# Shaping a nanobody against a NifU C-terminal domain protein

The starting design is a 115-residue nanobody modeled against a NIF system FeS cluster assembly NifU C-terminal domain-containing protein from Bacillota. All structures and outcomes here are computed predictions, untested by experiment.

Target sequence: MKEKVLKVMEEIIRPQLAKHYGDISLVDVKDNVVYVKLLGACSGCPSARFTIEDVVLASLQNEIPSIEKVELVQEVSSELLDMAKKILRKGE

Starting design: QLQLVESGGGLVQAGGSMRLSCAASRNIGNDLLGWHRQAPGKQRELVAKIINDRITYADSVKGRFTISRDNTKNTVYLQMNSLKVEDTAVYYCAAFDIDTFEDYWGQGTQVTVSS

Folding the sequences together gives this model.
């Protein structure tokens, strides 16, 4: 799923966001939830009526119907990010 | 292009019900859809939205309003029950085209709730 999500983001979502001087990166995919981080000057949503999470979710679900939610990850400390990764990884 | 035409607004007594309709000029099954409202002197706010099978409501309308769609008629509905005076606003149907990344919305319909 993560590879398919990344392909949709690279081919469909990121080109459209670039028109609005924005960008996003994939943080993780877990339990059909996609975690993303806004990059650069992507302070504005391409829609005045819907959130960036809504727009990204709609675009992902169009290609990958099983996606349930998009979560925006804010800048967090490296300790919190490392703790989340350890929870997701077992046997390392 | 997507065109949205709202209908069903008007005057209603508090505690009453009203249904708004939004007819779309094409199939809207894959679009991001919703209703917003703007009360006099206030900012426009989200009332309800649909992303495929996921529906979200503003807290102020949960349990009283229901958004739905009929893809065979290309129509979005907002059923409003137990109306309050604070629900008085212009209601706008909205769509976001995920293929073009463009917003669409109608001209709005006035809903006035009298006590």
């Amino acid at each position: 799923m993560k590879e398919k999500v990344l392909k949709v983001m690279e081919e469909i979502i990121r080109p459209q966001l670039a028109k609005h001087y924005g960008d996003i990166s994939l943080v993780d995919v877990k339990d059909n939830v996609v975690y993303v981080k806004l990059l650069g000057a992507c302070s504005g949503c391409p829609s005045a009526r819907f959130t960036i999470e809504d727009v990204v979710l709609a675009s992902l679900q169009n290609e990958i119907p099983s996606i349930e939610k998009v979560e925006l990850v804010q800048e967090v400390s490296s300790e919190l990010l490392d703790m989340a990764k350890k929870i997701l990884r077992k046997g390392e | 292009q997507l065109q949205l035409v709202e209908s069903g607004g008007g005057l209603v007594q508090a505690g009453g019900s009203m249904r708004l309709s939004c007819a779309a000029s094409r199939n809207i099954g894959n679009d991001l859809l919703g209703w917003h409202r703007q009360a006099p002197g206030k900012q426009r706010e989200l009332v309800a939205k649909i992303i495929n099978d996921r529906i979200t409501y503003a807290d102020s309308v949960k349990g009283r309003f229901t958004i739905s769609r009929d893809n065979t008629k290309n129509t979005v509905y907002l059923q409003m029950n137990s109306l309050k005076v604070e629900d008085t606003a212009v209601y706008y149907c909205a769509a976001f085209d995920i293929d073009t990344f463009e917003d669409y919305w109608g001209q709005g319909t006035q809903v006035t709730v009298s006590s």

Numbering is sequential along each chain. The nanobody sits across a loop and neighboring helices of the target. Its Leu32 (CDR1) and Phe96 (CDR3) cover target Phe50 and Val55, while Phe101 lies against target Gln16, Leu17, Pro46 and Val55. From CDR2, Lys49 forms a salt bridge with target Asp54, Ile51 rests along the same helix, and Asn52 hydrogen-bonds to target Gln61. The binder's His36, Ala94, Asp103 and Trp105 gather around target Arg49 in the loop.

Each round applies a set of swaps to the working design, the best so far. Swaps always name binder residues.

## Round 1: Asn30Lys/Asp99Tyr

When Asn30Lys/Asp99Tyr is modeled, the complex is essentially unaffected. Position 30 only grazes target Asn62 with either side chain. Tyr99 keeps the backbone hydrogen bond to target Gln16 and adds a bond to Asn62, so an extra hydrogen bond need not bring a gain. Neither swap is kept.

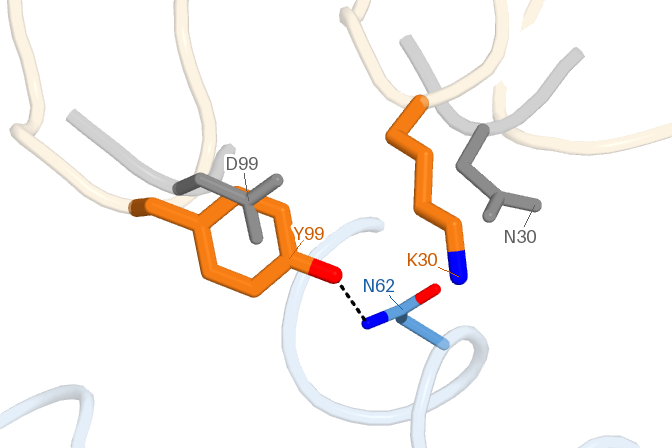
Asp99Tyr and Asn30Lys near target Asn62, with old side chains gray, new ones orange and target residues blue. Dashes in these pictures mark polar contacts in a single prediction; the text counts only contacts that most of the models share.

## Round 2: Ala95Leu/Thr100Gln/Asp103Tyr

From what the model says, Ala95Leu/Thr100Gln/Asp103Tyr likely diminishes binding. Ala95 and Thr100 hardly meet the target, but Asp103 hydrogen-bonds to target Ser47 and the Ala48 backbone and pairs with Arg49. Tyrosine lacks the charge for that pairing, though the variant cannot be placed reliably enough to identify a cause. The starting design stays.

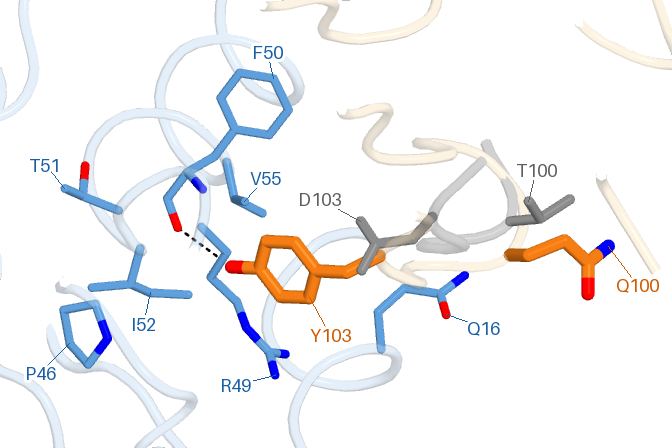
Asp103Tyr and Thr100Gln with target residues including Gln16, Arg49 and Phe50.

## Round 3: Leu32Val/Asp103Glu

Note that Leu32Val/Asp103Glu is expected to weaken the complex. Both swaps preserve chemical character but alter reach. Valine may fall short of target Phe50 and Val55, and glutamate may overshoot the bonds aspartate makes around target Ser47. With no dependable pose, both ideas remain conjecture, and the pair is dropped.

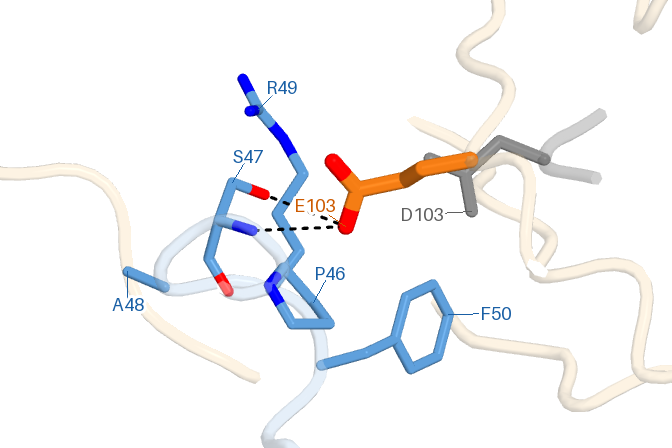
Asp103Glu beside the target stretch from Pro46 to Phe50.

## Round 4: Leu32Asp/Lys49His/Arg54Asp/Asp103Asn

The Leu32Asp/Lys49His/Arg54Asp/Asp103Asn mutant looks like a large step backward in the prediction. Its placement is uncertain, but the old contacts suggest reasons. Asp32 puts a negative charge where leucine met target Phe50, Asp54 and Val55, and the salt bridges made by binder Lys49 and Asp103 are probably forfeited. Binder Arg54 had only glancing contacts. Nothing carries forward.

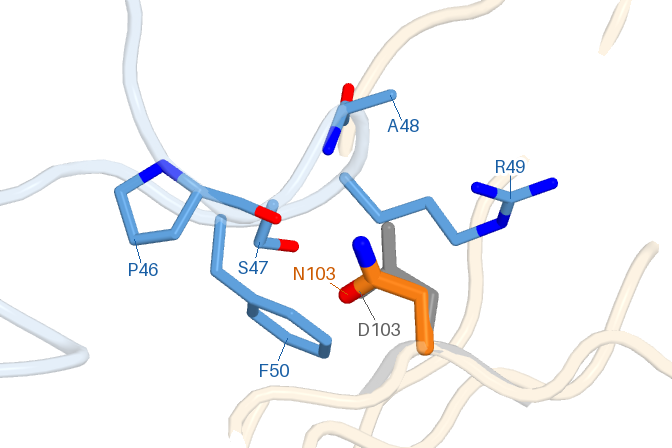
Asp103Asn, overlaid on the earlier design's pose, near target Ser47, Ala48 and Arg49.

## Round 5: Asn30Lys/Leu32Ile/Asp53Arg/Phe101Trp

For Asn30Lys/Leu32Ile/Asp53Arg/Phe101Trp, the computed verdict is beneficial. Asp53 had no stable partner, whereas Arg53 hydrogen-bonds to the target backbone at Pro65 and Ile67 and forms a salt bridge with Glu68. A long, positive side chain suits this acidic loop.

Ile32 keeps leucine's contacts and adds target Ala58, and the larger ring of Trp101 extends to target Ile13. Lys30 still only brushes target Asn62, and binder Asp103 loses its salt bridge. The credit cannot be divided among the swaps, and all four enter the working design.

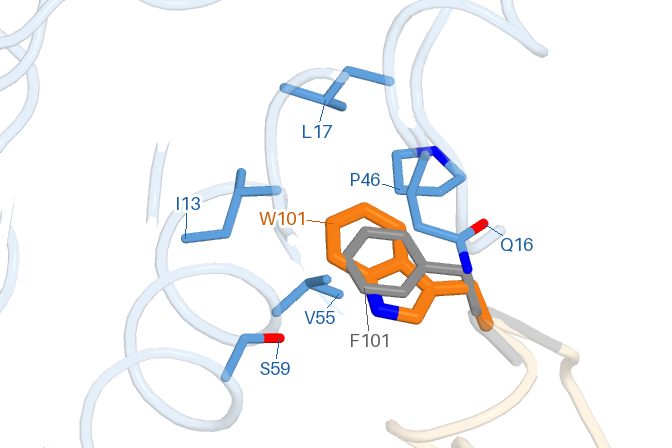
Phe101Trp among target Ile13, Gln16, Leu17, Pro46 and Val55.

## Round 6: Thr56Asp/Asp99Tyr

When Thr56Asp/Asp99Tyr is modeled, the complex is destabilized. Thr56 made no lasting contact, but Asp56 sits close to target Asp54, and binder Arg54 loses a hydrogen bond to the backbone of target Glu68. Tyr99 bonds through its backbone to target Gln16. Since tyrosine was tolerated in round 1, repulsion between the aspartates is the likelier cause. Both swaps are set aside.

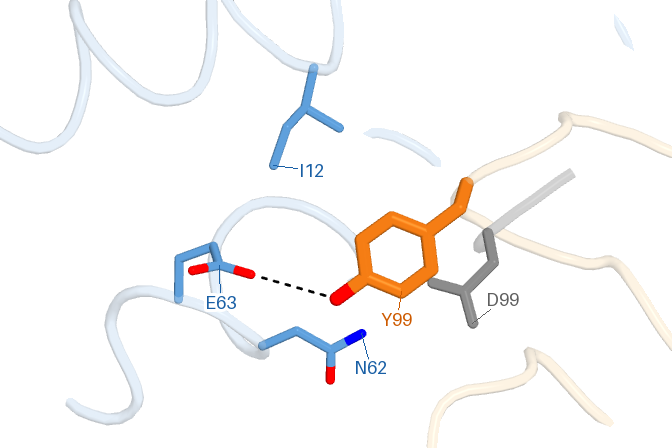
Asp99Tyr near target Ile12, Asn62 and Glu63.

## Round 7: Ile51Val/Ile98Val/Asp99Tyr

According to the model, Ile51Val/Ile98Val/Asp99Tyr likely enhances binding. Where Asp99 only skimmed target Gln16, Tyr99 bonds to it through the backbone, leans on target Ile12, and hydrogen-bonds to Asn62 and Glu63. A ring tipped with a hydroxyl suits this mixed surface.

Val51 retains target Asp54, Leu57 and Ala58, while Val98 eases off Ala58 and Asn62. Binder Lys30 and Asn52 gain bonds to target Asn62, and some contacts with target Arg49 fade. The smaller valines may let their neighbors settle against the helix. All three swaps are kept.

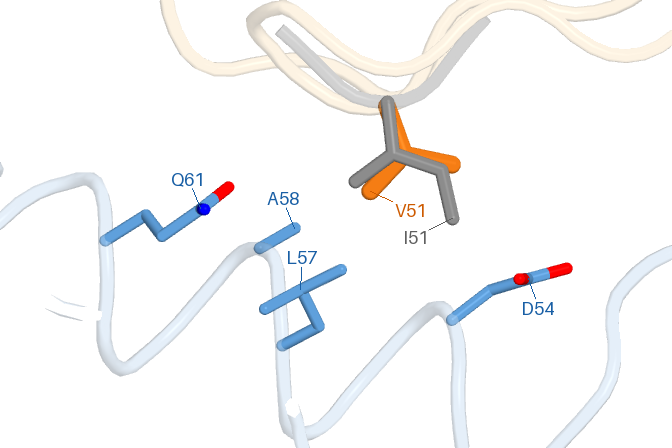
Ile51Val facing target Asp54, Leu57, Ala58 and Gln61.

## Round 8: Arg53Lys/Phe96Met/Val98Ile/Trp101Gln

Arg53Lys/Phe96Met/Val98Ile/Trp101Gln is expected to weaken the complex greatly. No trustworthy pose emerges. Ile98 restores the starting residue, but the binder gives up the rings that covered target Phe50, Val55, Leu17 and His20, plausibly a heavy loss. Lysine also keeps arginine's charge without its broad hydrogen-bonding group. The working design stands.

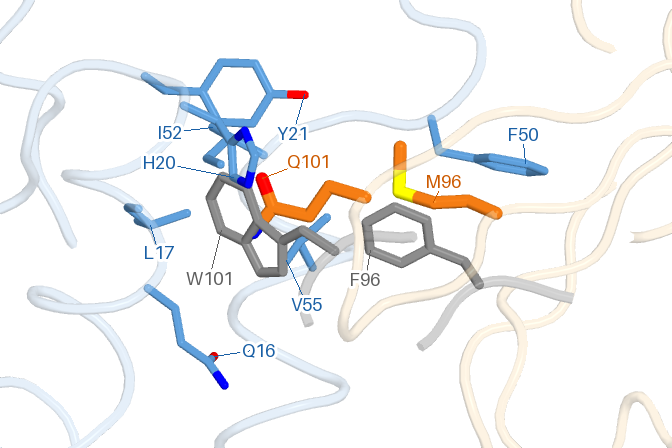
Trp101Gln and Phe96Met with target Leu17, His20, Phe50 and Val55.

## Round 9: Lys49Asn/Arg53Ser/Trp101Thr

Frankly, the modeled Lys49Asn/Arg53Ser/Trp101Thr mutant looks like a major step backward. Asn49 touches target Phe50 but loses the salt bridge to Asp54, and the short Ser53 and Thr101 no longer engage the target consistently. Binder Arg54 picks up a salt bridge with target Asp54, apparently too little to replace the lost anchors. The swaps are discarded.

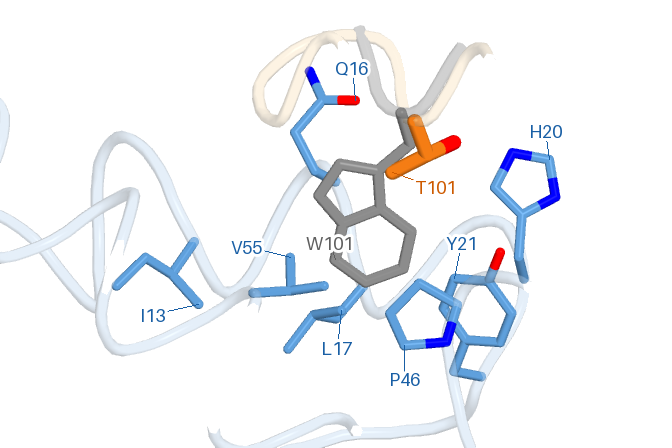
Trp101Thr with target Gln16, Leu17, His20, Pro46 and Val55.

## Round 10: Asn52Asp/Arg53Gly/Tyr99Asp/Trp101Tyr

The predicted verdict on Asn52Asp/Arg53Gly/Tyr99Asp/Trp101Tyr is strongly detrimental. The variant finds no convincing position, so only the old contacts offer clues. Glycine removes the partner of target Glu68, the aspartates bring negative charge toward target Gln61, Asn62 and acidic Glu63, and Tyr101 offers a smaller, more polar ring. None is retained.

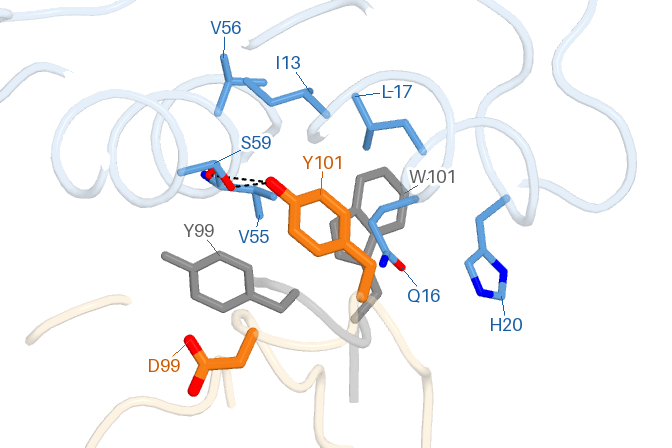
Trp101Tyr and Tyr99Asp with target Ile13, Gln16, Leu17, His20 and Val55.

## Round 11: Ile32Met/Trp101Leu

When Ile32Met/Trp101Leu is modeled, the complex is sharply destabilized. Met32 meets the same target residues as isoleucine. Leu101 keeps target Gln16 and His20 and adds Tyr21, but abandons Leu17, Pro46, Ile52 and Val55. This suggests that position 101 needs breadth as well as hydrophobicity, although methionine may share the blame. The working design is unchanged.

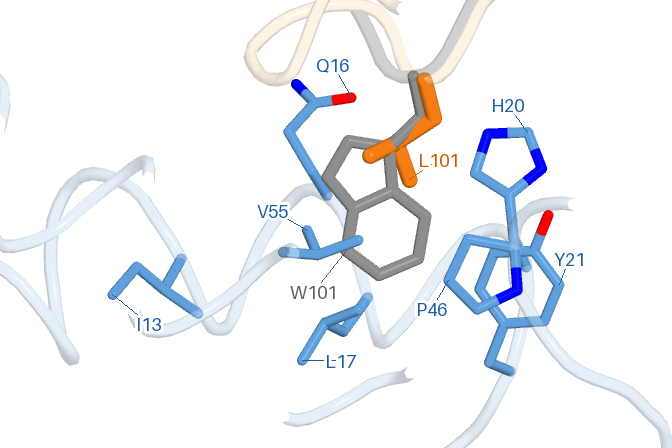
Trp101Leu amid target Gln16, Leu17, His20, Tyr21 and Pro46.

## Round 12: Gly29Ser/Asp103His

From what the model says, Gly29Ser/Asp103His likely enhances binding. Position 29 has no persistent target contact before or after. His103 gives up aspartate's hydrogen bond to target Ser47 and the salt bridge it had regained with Arg49, and merely grazes Phe50. The contacts do not explain the gain. Both swaps join the working design.

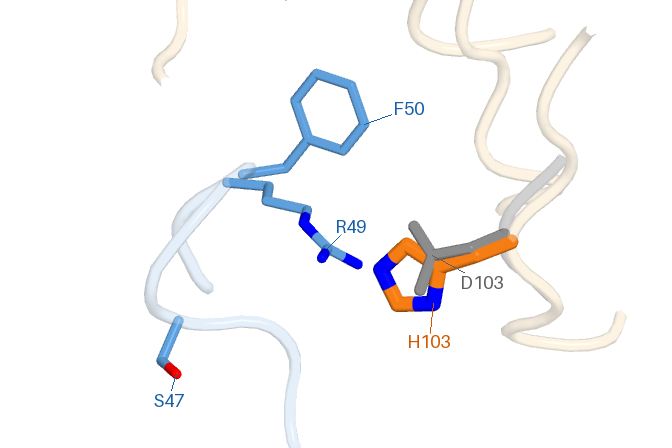
Asp103His beside target Ser47, Arg49 and Phe50.

## Round 13: Ile32Val/Leu33Tyr/Arg53Asn

Note that Ile32Val/Leu33Tyr/Arg53Asn is expected to weaken the complex severely. Val32 holds target Phe50 but loses Asp54, Val55 and Ala58, and Asn53 lets go of the target loop around Glu68. Position 33 only brushes Phe50 either way. Shorter reach at 32 and 53 is a plausible cause, though Tyr33 may also contribute. The set is dropped.

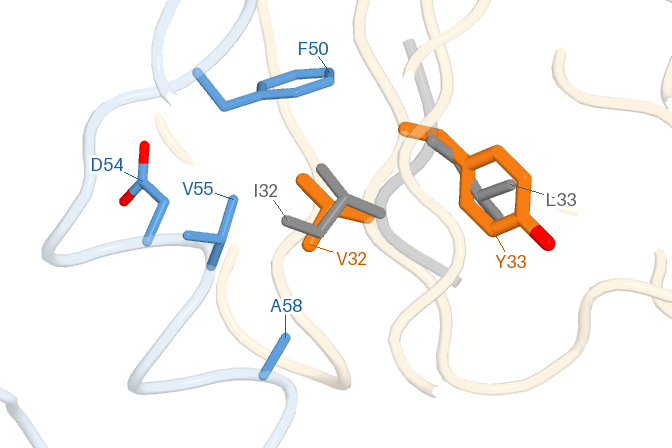
Ile32Val and Leu33Tyr opposite target Phe50, Asp54, Val55 and Ala58.

## Round 14: Leu33Tyr/Thr100His

In the prediction, the Leu33Tyr/Thr100His mutant looks like a large setback. Before and after, position 33 makes only slight contact with target Phe50, as does position 100 with target Gln16, so the interface offers no clear explanation. Tyr33, shared with the previous round, might disturb the nanobody's own packing. Neither swap is adopted.

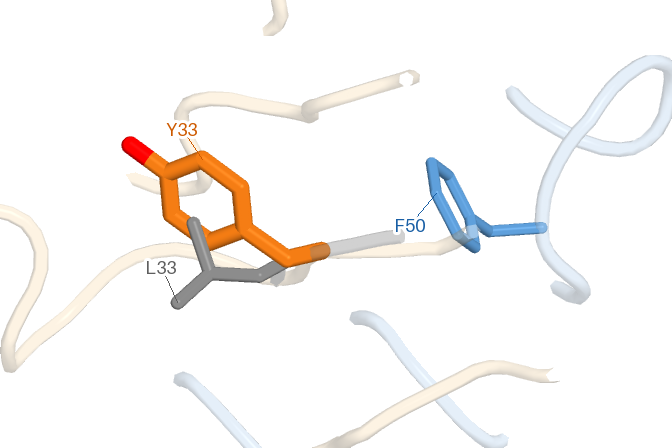
Leu33Tyr next to target Phe50.

## Round 15: Ile32Trp/Arg53Ile/Phe96Leu/Tyr99Phe

For Ile32Trp/Arg53Ile/Phe96Leu/Tyr99Phe, the computed verdict is highly detrimental. The new contacts cannot be assigned with confidence. Tryptophan may crowd target Phe50 and Val55, while Leu96 offers them less surface. Ile53 cannot pair with target Glu68, and Phe99 has no hydroxyl to offer target Glu63. The working design remains.

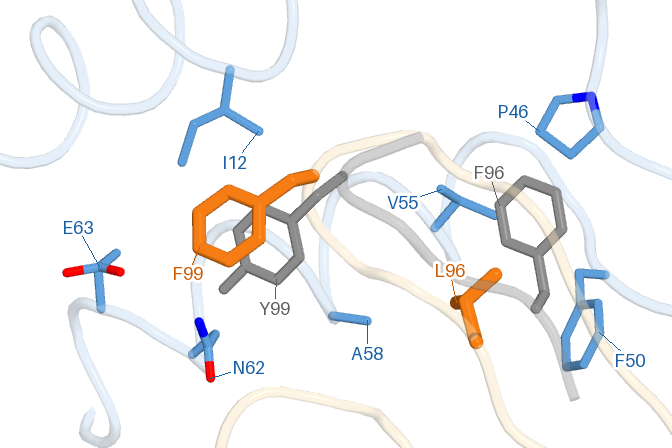
Tyr99Phe and Phe96Leu with target Ile12, Phe50, Val55 and Glu63.

## Round 16: Lys49Thr/Asn52Val/Arg53His

When Lys49Thr/Asn52Val/Arg53His is modeled, the complex is destabilized. Thr49 still touches target Phe50 but lacks the salt bridge to Asp54. Val52 trades hydrogen bonds to target Gln61 and Asn62 for packing against Ala58 and Gln61, and His53 disengages from the target loop. Nonpolar contact seems a poor substitute for these polar links, and the swaps are rejected.

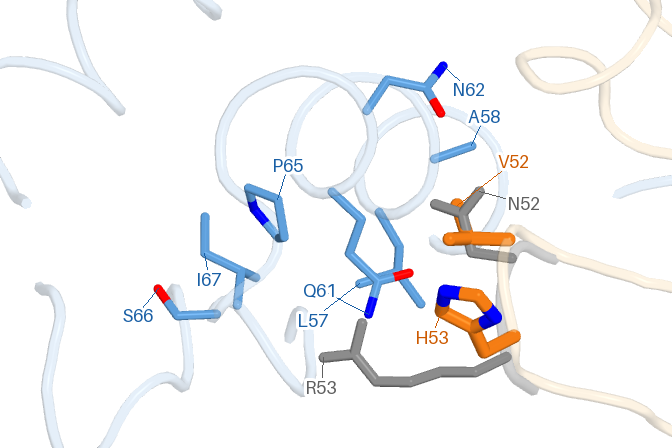
Asn52Val and Arg53His near target Ala58, Gln61, Asn62, Pro65 and Ile67.

## The final design

The best design is the one from round 12, carrying Gly29Ser/Asn30Lys/Leu32Ile/Ile51Val/Asp53Arg/Ile98Val/Asp99Tyr/Phe101Trp/Asp103His. It is predicted to bind far better than the start, with a confidently modeled interface.

Final sequence: QLQLVESGGGLVQAGGSMRLSCAASRNISKDILGWHRQAPGKQRELVAKIVNRRITYADSVKGRFTISRDNTKNTVYLQMNSLKVEDTAVYYCAAFDVYTWEHYWGQGTQVTVSS

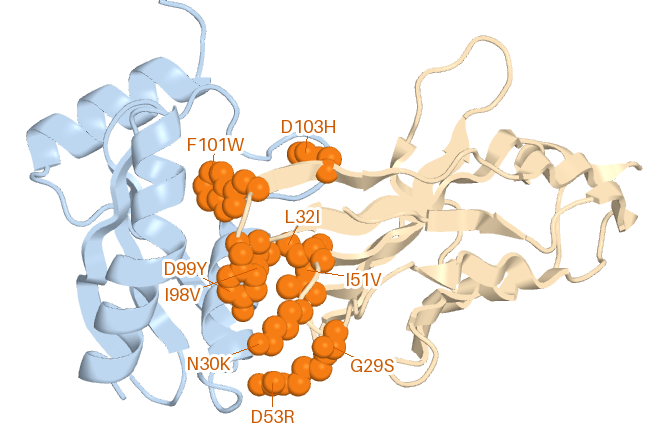
The whole final complex, with the target pale blue, the binder pale orange and side chains that differ from the start as orange spheres.

## What this target wants from a binder

The predictions favor a closely fitted hydrophobic center. Binder Ile32 and Phe96 cover target Phe50 and Val55, Val51 lies against target Leu57 and Ala58, and the broad ring of Trp101 spans target Leu17, His20, Pro46 and Ile52.

Around that center, they favor matched polar partners: binder Lys49 for target Asp54, Arg53 for target Glu68 and the nearby backbone, Asn52 for target Gln61 and Asn62, and Tyr99 for target Gln16 and Glu63, with additional packing on Ile12. A salt bridge from binder position 103 to target Arg49 appears dispensable, although histidine, introduced alongside Ser29, is the only replacement found in an improved design.

The predictions disfavor variants that shrink Trp101, replace Arg53, Lys49 or Phe96, or move position 32 away from isoleucine or leucine. They also argue against tyrosine at 33 and acidic side chains near target Asp54. Because every swap came with others, these preferences are inferences from combinations.